Shaping a Minibinder for an IclR Family Regulator

The starting design is a 70-residue minibinder with two helices and a short final strand. Its target is an IclR family transcriptional regulator domain-containing protein from Pseudomonadaceae.

Target: TVSLPCRDRLSMIHVDSSRPPEVASLRMEPGLRLPLATSAAGRAYLAATPKIERDHLLREVAKKVGDEWPALEKSLEDSFREYEAFGFCLSLGEWDRNVNGAGVPLRLADGSIMALTCGAPSFQLSSEKLESSLAHQLVMLARDLESLGV

Starting design: SKKEKLKKKALKKAKKKSKEALKEYKKKSKKFSKKIFKKLLKVLEKLAEEMVDILFDDGDPAGFFYVVIQ

In silico complex, binder last:
């Protein structure tokens, strides 16, 4: 699995709001490495990365996944179109079958690119809820944060 | 109500965990100035508020959510 260049700085915030189902066994802990091509965070990073570098990374992903690349490539193209249109990337059961999530890039003042993401069990956070409200709020929060000079 | 109490607990827990996770990342990253830490924490707390509202608006208290900085 191709990893993000900045994964050593990855943080996960896991919050149990009530009695968690089986999904709690997936543990979202600080330091968890997220796949570049299938996670919302990875897709947001790729979407914000200059095309030359992105193409390099995607060639490495293609080598790693082999026969699965045509389907993954199509999903990535859909996600990049989403980013172009709305400013966010989605991962709908594509990283973990039981998780839907959205991500947006954060361009830091030092030129590095990080990702701000959120997600929840797919039975609680449908693609419709994610697309209609939460993903757009994530875009707004990321824009606010960047405007404050992080 | 019982639902509102659970929602408040979830929000309090989410804010606490957001702060803890960000502090842990700050220790490892060294990219986090004090100013950046404060701004990121406020954003994570606001996101936690939005996530709790969305997840509990359907009246189902079960679930979790996460926020990632990488």
């Amino acid at each position: 699995t191709v990893s993000l260049p900045c994964r050593d700085r990855l943080s996960m915030i896991h919050v149990d709001s009530s009695r968690p189902p089986e999904v709690a066994s997936l543990r979202m802990e600080p330091g968890l490495r997220l796949p570049l091509a299938t996670s919302a965070a990875g897709r947001a990073y790729l979407a914000a990365t200059p095309k030359i570098e992105r193409d390099h990374l995607l060639r490495e992903v293609a080598k790693k996944v082999g026969d699965e690349w045509p389907a993954l490539e199509k999903s990535l193209e859909d996600s990049f179109r989403e980013y172009e249109a709305f400013g966010f990337c989605l991962s709908l059961g594509e990283w973990d079958r039981n998780v839907n999530g959205a991500g947006v890039p954060l361009r830091l003042a030092d030129g590095s690119i990080m990702a701000l993401t959120c997600g929840a069990p797919s039975f609680q956070l449908s693609s419709e809820k994610l697309e209609s409200s939460l993903a757009h709020q994530l875009v707004m929060l990321a824009r606010d944060l960047e405007s404050l000079g992080v | 109500s019982k639902k509102e109490k659970l929602k408040k607990k979830a929000l309090k827990k989410a804010k606490k965990k957001s702060k803890e996770a960000l502090k842990e990342y700050k220790k490892k990253s060294k990219k986090f100035s004090k100013k950046i830490f404060k701004k990121l924490l406020k954003v994570l707390e606001k996101l936690a508020e939005e996530m709790v509202d969305i997840l509990f608006d359907d009246g189902d208290p079960a679930g979790f959510f996460y926020v990632v900085i990488q």

The binder's first helix lies along a target loop bearing I13 and V15. Its second helix rests on target L134, L138, L141 and L145, and its strand pairs with the target backbone at T117 and G119. All structures and binding outcomes here are computed, not measured. Each design makes swaps in the template, the best binder so far, and is compared with it.

What does G63→V + V68→S do? Binder G63 makes backbone hydrogen bonds to target S17 and Q124, while V68 touches target M12 and pairs with T117.

Prediction: This design is predicted to bind more tightly and becomes the template. V63 keeps the Q124 bond and reaches target F123, and S68 stays paired while touching target S11. The second helix also gains contacts. Added packing may explain the result, though neither swap is isolated.

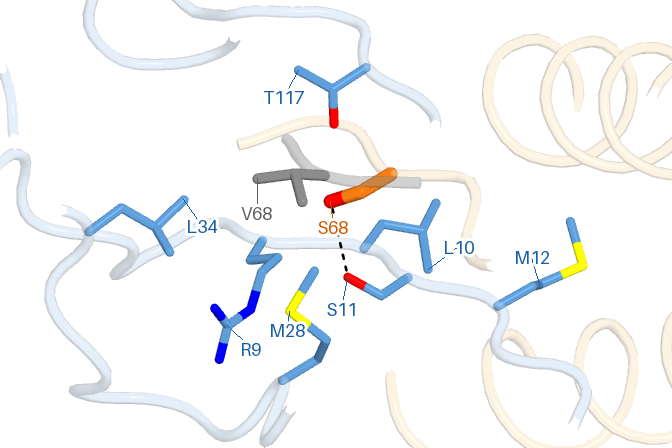
V68→S near target S11, M12 and T117, with the old side chain gray, the new one orange and target residues blue. Here and below, any dashes link polar atoms that lie close in one sampled model; some don't hold up in repeat predictions, and the text doesn't count them.

How does E50→V + Y66→F fare? Binder E50 hydrogen-bonds to target Q137, and Y66 lies against target L26, M28 and T117 through G119.

Prediction: Predicted affinity hardly moves, and the template stays. V50 touches Q137 without the hydrogen bond, while F66 keeps its ring against C118 and G119. Neither lost polar group seems essential, unless the effects cancel.

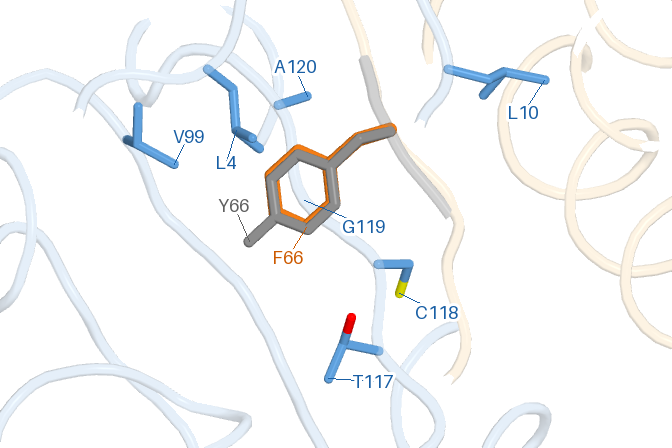
Y66→F near target L4, C118 and G119.

Binder F65, just before the strand, leans on target H14. What happens with F65→M?

Prediction: The swap is predicted to diminish binding and is dropped. M65 touches target V15 and bonds to its backbone, but the binder shifts, and I69 leaves target L116. A rigid ring may seat this loop better than a flexible chain.

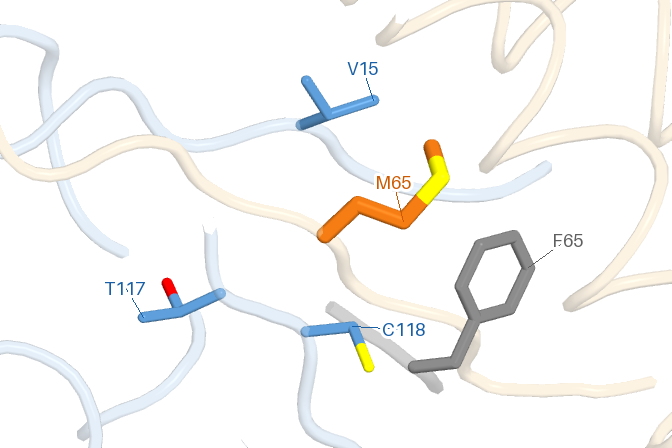
F65→M near target V15, T117 and C118, with the old binder laid onto the new pose.

What about A62→P + Y66→F? Binder A62 only grazes target D16 and Q124, and Y66 still sits against target L26, M28 and T117 through G119.

Prediction: Predicted affinity rises, and both swaps enter the template. P62 makes little contact, while F66 holds target M28, C118 and G119. Since Y66→F brought no gain alongside E50→V, proline stiffening the loop is a plausible but unproven cause.

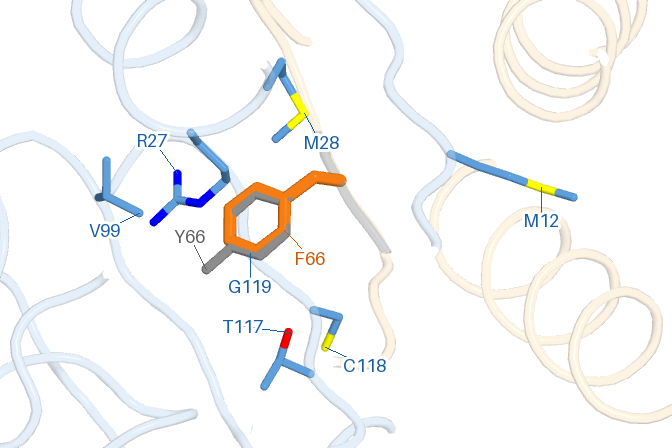
Y66→F near target M28, C118 and G119.

Binder Y25, in the first helix, brushes target R7, and F64 nestles against target V23, V99, A120 and P121. Where does Y25→L + F64→M lead?

Prediction: Predicted binding is about level, so the template stands. L25 finds target M114, and M64 moves to target M12, H14, P21 and L26. One set of largely nonpolar contacts apparently substitutes for another.

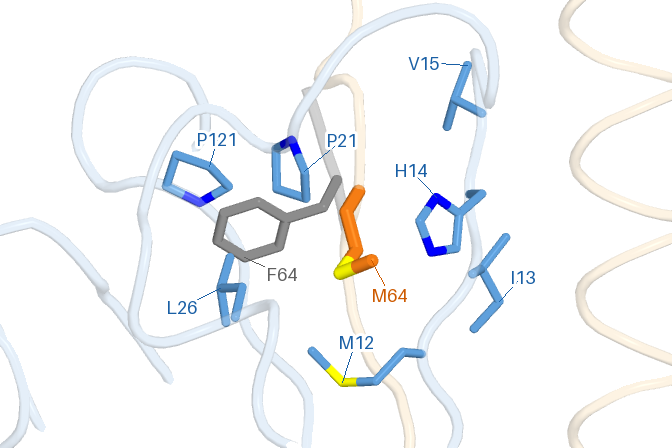
F64→M near target M12, H14, P21 and L26.

Does Y25→F + S68→A matter? Binder Y25 has only its light touch on target R7. S68 hydrogen-bonds to the backbone of target L10, touches S11 and pairs with T117.

Prediction: No real change in affinity is predicted, and neither swap is kept. F25 lies on target D8 and R9. A68 loses the L10 bond but remains paired, which suggests that the backbone matters more here than the hydroxyl.

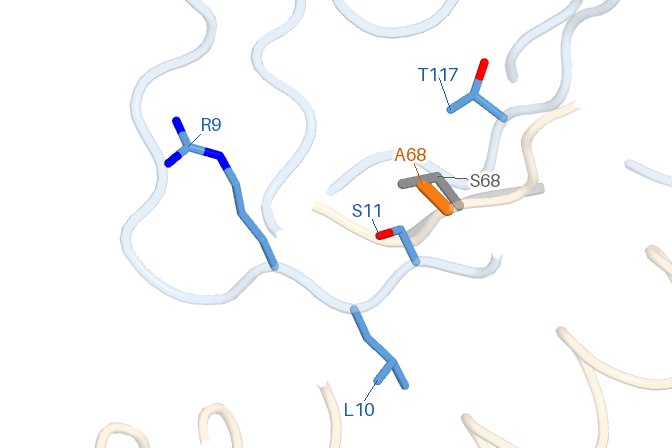
S68→A near target L10, S11 and T117.

Binder A14 skims target M12 and I13, while D58, after the second helix, forms a salt bridge with target K129. What follows from A14→E + D58→A?

Prediction: This design is predicted to bind far more weakly and is discarded. The binder shifts, E14 hydrogen-bonds to the backbone of target T1, and A58 scarcely reaches K129. The lost bridge, a bulky charge beside nonpolar residues, or both could be responsible.

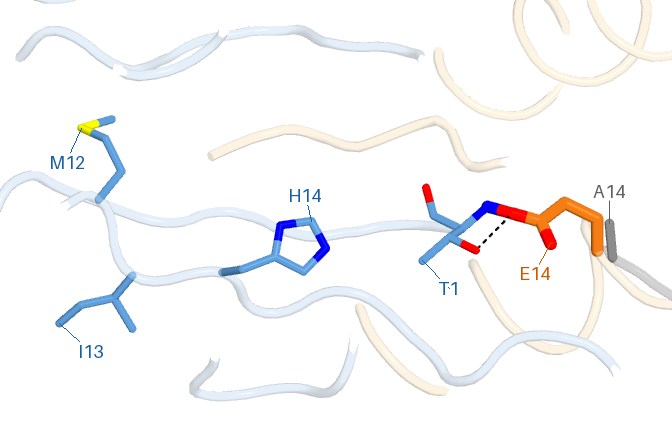
A14→E near target T1, M12 and I13.

How does the strand take F66→Q + V67→I? Binder F66 covers target M28, C118 and G119, and V67 touches target M12 and pairs with its backbone.

Prediction: Predicted affinity falls, so the template remains. Q66 stays paired with G119 but loses M28 and C118, while I67 touches target I13 and gives up the M12 pairing. A polar amide probably covers this patch less well than a ring, though the lost pairing may contribute.

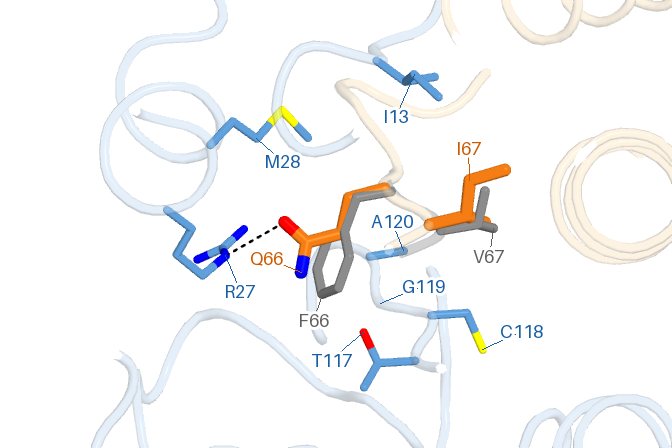
F66→Q + V67→I near target I13, M28, C118 and G119.

What comes of L47→E + D58→E? Binder L47, in the second helix, sits among target L116, L138 and L141, and D58 bridges to target K129.

Prediction: The pair is predicted to diminish binding sharply and is set aside. The pose shifts, E47 retains only L141, and E58 finds no lasting partner despite keeping the charge. Placing a carboxylate among leucines is probably costly, but the broken bridge may share the blame.

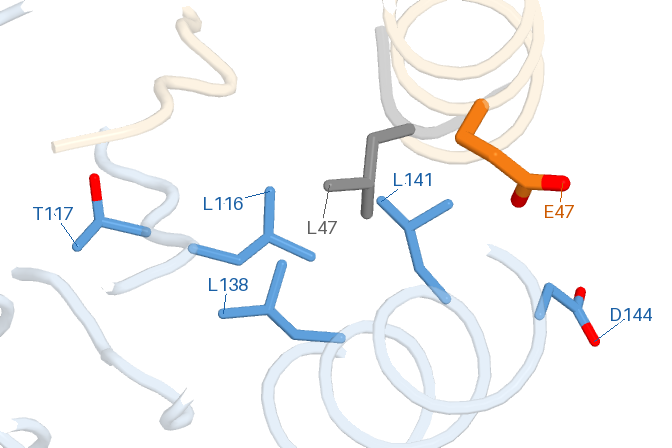
L47→E near target L116, L138 and L141.

Binder I36, early in the second helix, rests on target V150. What is the effect of I36→V?

Prediction: Binding is predicted to hold steady, and the template keeps isoleucine. V36 still reaches V150, so the shorter branched chain seems sufficient.

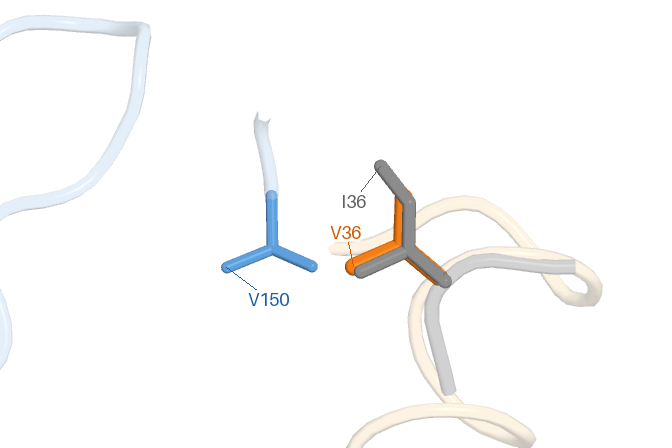
I36→V beside target V150.

And Y25→F + F66→Y? Binder Y25 grazes target R7, while F66 lies on target M28, C118 and G119.

Prediction: The two designs come out about even in predicted affinity, so the template is unchanged. F25 spreads over target D8, R9, L10 and M114, and Y66 adds target T117 to the ring's contacts. Either aromatic seems to suit position 66, and extra contacts evidently need not bring a gain.

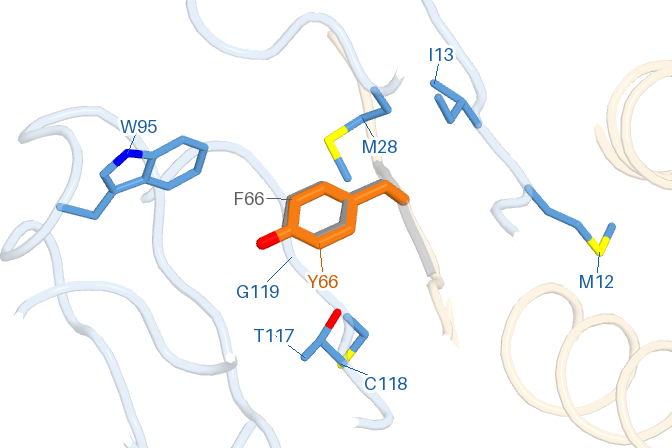
F66→Y near target M28, T117, C118 and G119.

Binder A21, in the first helix, has no persistent target contact in the template. What might A21→S do?

Prediction: This swap is predicted to boost binding and joins the template. S21 has no persistent contact either, although binder K17 now touches target S11. The contacts do not clearly explain the gain.

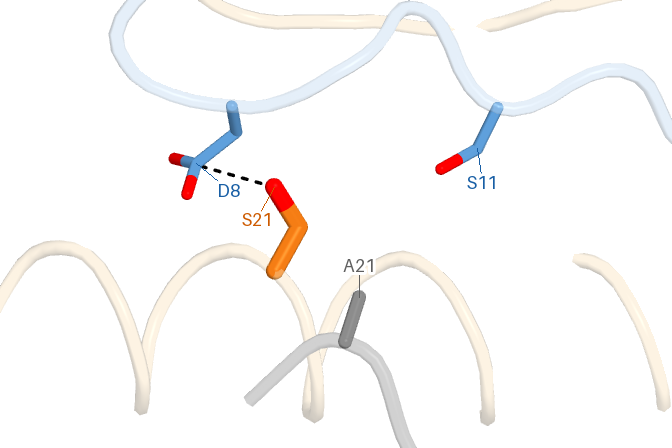
A21→S with target D8 and S11.

What do we get from I54→V + S68→A? Binder I54, late in the second helix, touches target K129 and L134, and S68 pairs with target T117.

Prediction: Predicted affinity is much the same, and the template holds. V54 keeps both neighbors and A68 keeps the pairing, so each position appears to tolerate a slightly smaller residue.

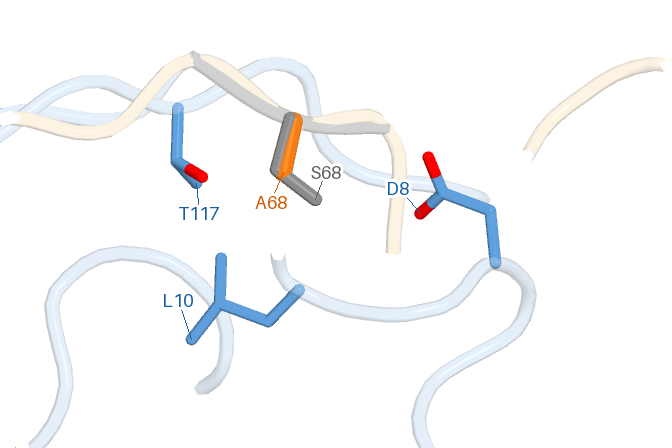
S68→A near target D8, L10 and T117.

Binder S21 makes no lasting contact, while I69, in the strand, lies against target M114 and L116. How does S21→R + I69→W turn out?

Prediction: The design is predicted to bind more weakly and is not kept. R21 merely skims target D8 through S11. W69 retains M114 but trades L116 for target R9. Tryptophan may be too bulky for the isoleucine's site, though arginine could also contribute.

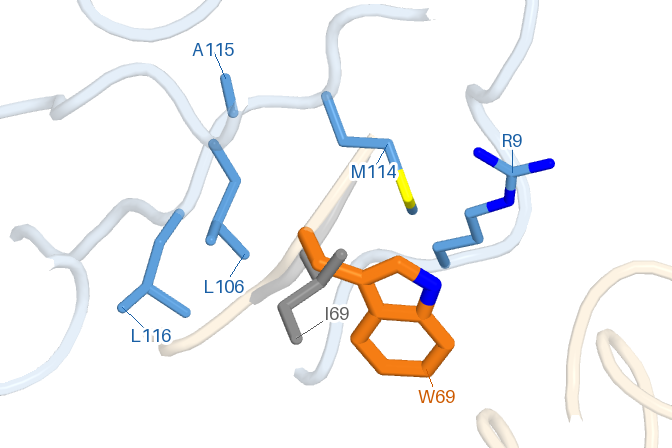
I69→W near target R9, M114 and L116.

What is the result of K39→A + F64→D? Binder K39 lies on target L148 and V150, and F64 contacts target M12, P21, V99, A120 and P121.

Prediction: Predicted affinity falls steeply, and both swaps are dropped. The binder shifts and A39 hardly touches the target. D64 forms a salt bridge with target R19 and touches V23 and L26, but leaves the ring's former partners. The new bridge probably cannot repay the packing lost at the two positions.

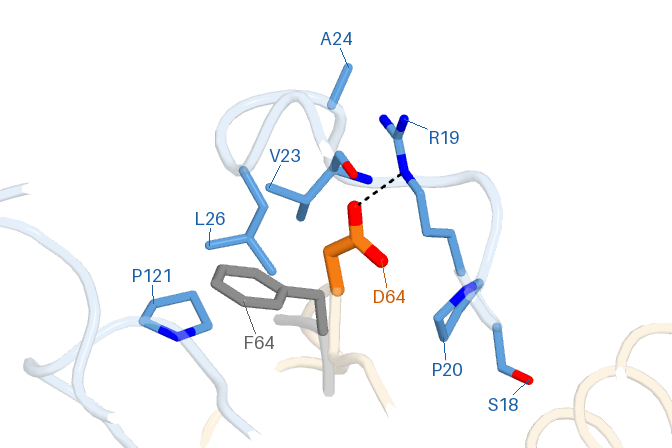
F64→D near target R19, V23, L26 and P121.

Binder F56, at the end of the second helix, presses on target V15. What does F56→Q bring?

Prediction: Weaker binding is predicted, so phenylalanine stays. Q56 has no stable target contact, and binder K13 and A14 lose their hold on target I13. The ring likely helps keep this target loop against the binder.

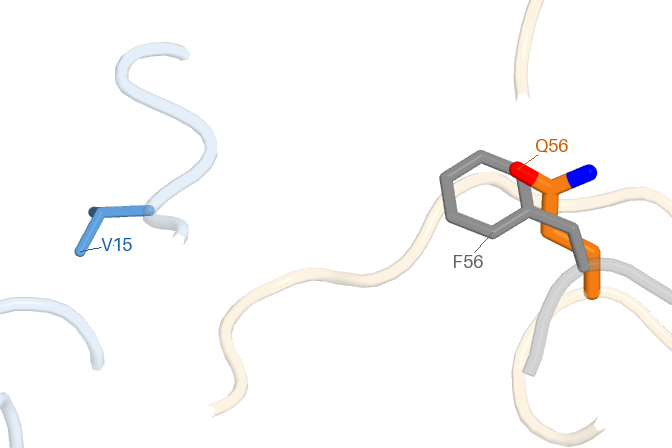
F56→Q beside target V15.

Where does Y25→K + S29→H leave us? Binder Y25 now touches target R7 and M114, while S29, in the loop between the helices, has no regular partner.

Prediction: Predicted affinity rises, making this design the template. K25 forms a salt bridge with target D8, and H29 remains without a steady contact. The charge pair is the likeliest reason, since designs with leucine or phenylalanine at 25 showed no gain, but histidine's part is untested.

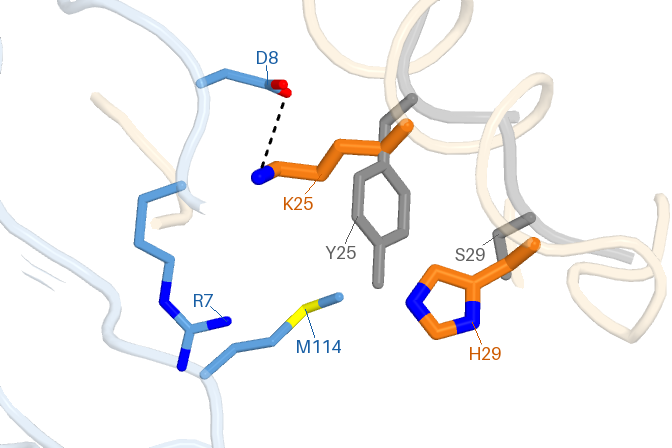
Y25→K + S29→H with target R7, D8 and M114.

Binder I69 sits against target L106, M114 and L116, and Q70 touches target L4 and L34 while pairing with A115. What happens with I69→V + Q70→N?

Prediction: The design is predicted to bind much more weakly and is discarded. V69 keeps M114 but now pairs with target I13, and N70 hydrogen-bonds to target R9 and S11. The strand's end seems to have changed partners, giving up its nonpolar seat and its A115 pairing.

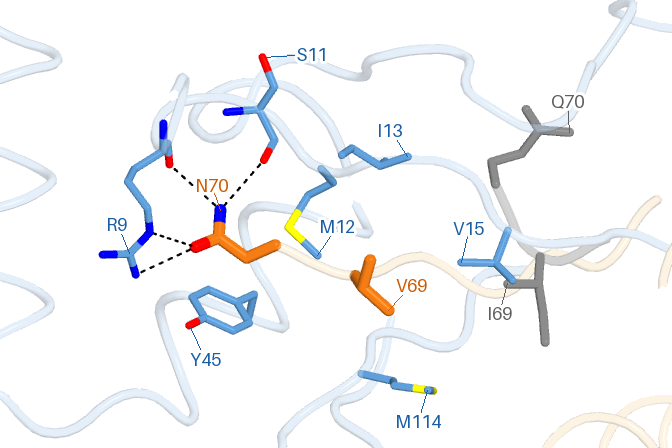
I69→V + Q70→N near target R9, S11, I13 and M114, with the old binder laid onto the new pose.

The best design overall carries A21→S + Y25→K + S29→H + A62→P + G63→V + Y66→F + V68→S. It is predicted to bind far more tightly than the start, with a confidently modelled interface.

Final design: SKKEKLKKKALKKAKKKSKESLKEKKKKHKKFSKKIFKKLLKVLEKLAEEMVDILFDDGDPPVFFFVSIQ

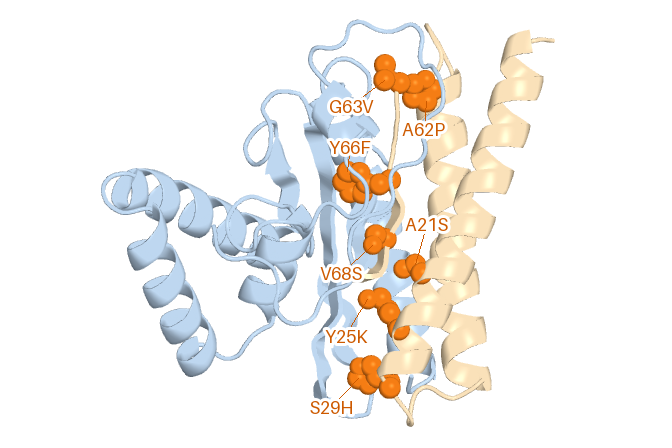
The whole final complex, with the target pale blue, the binder pale orange and side chains that differ from the start as orange spheres.

So what does this target want? The predictions favor a strand whose positions 66, 68 and 70 pair with target G119, T117 and A115. That strand does best with an aromatic ring at 66, a small residue at 68, isoleucine at 69 and glutamine at 70. In the preceding loop, they favor proline at 62, valine at 63, a large nonpolar residue at 64 and phenylalanine at 65.

On the second helix, the predictions favor a nonpolar face, with V43, L47 and M51 against the target's leucine-rich surface and F56 on target V15. Positions 36 and 54 accept isoleucine or valine. Charges fit at the edges, where binder K25 meets target D8 and binder D58 meets target K129. Serine is preferred to alanine at 21, for no clear reason.

The predictions argue against acids at 14, 47 or 64, glutamine at 56 or 66, methionine at 65, tryptophan at 69, shortening the side chains at 69 and 70 together, and replacing D58. Only the warnings at 56 and 65 rest on single swaps, so the others are less certain.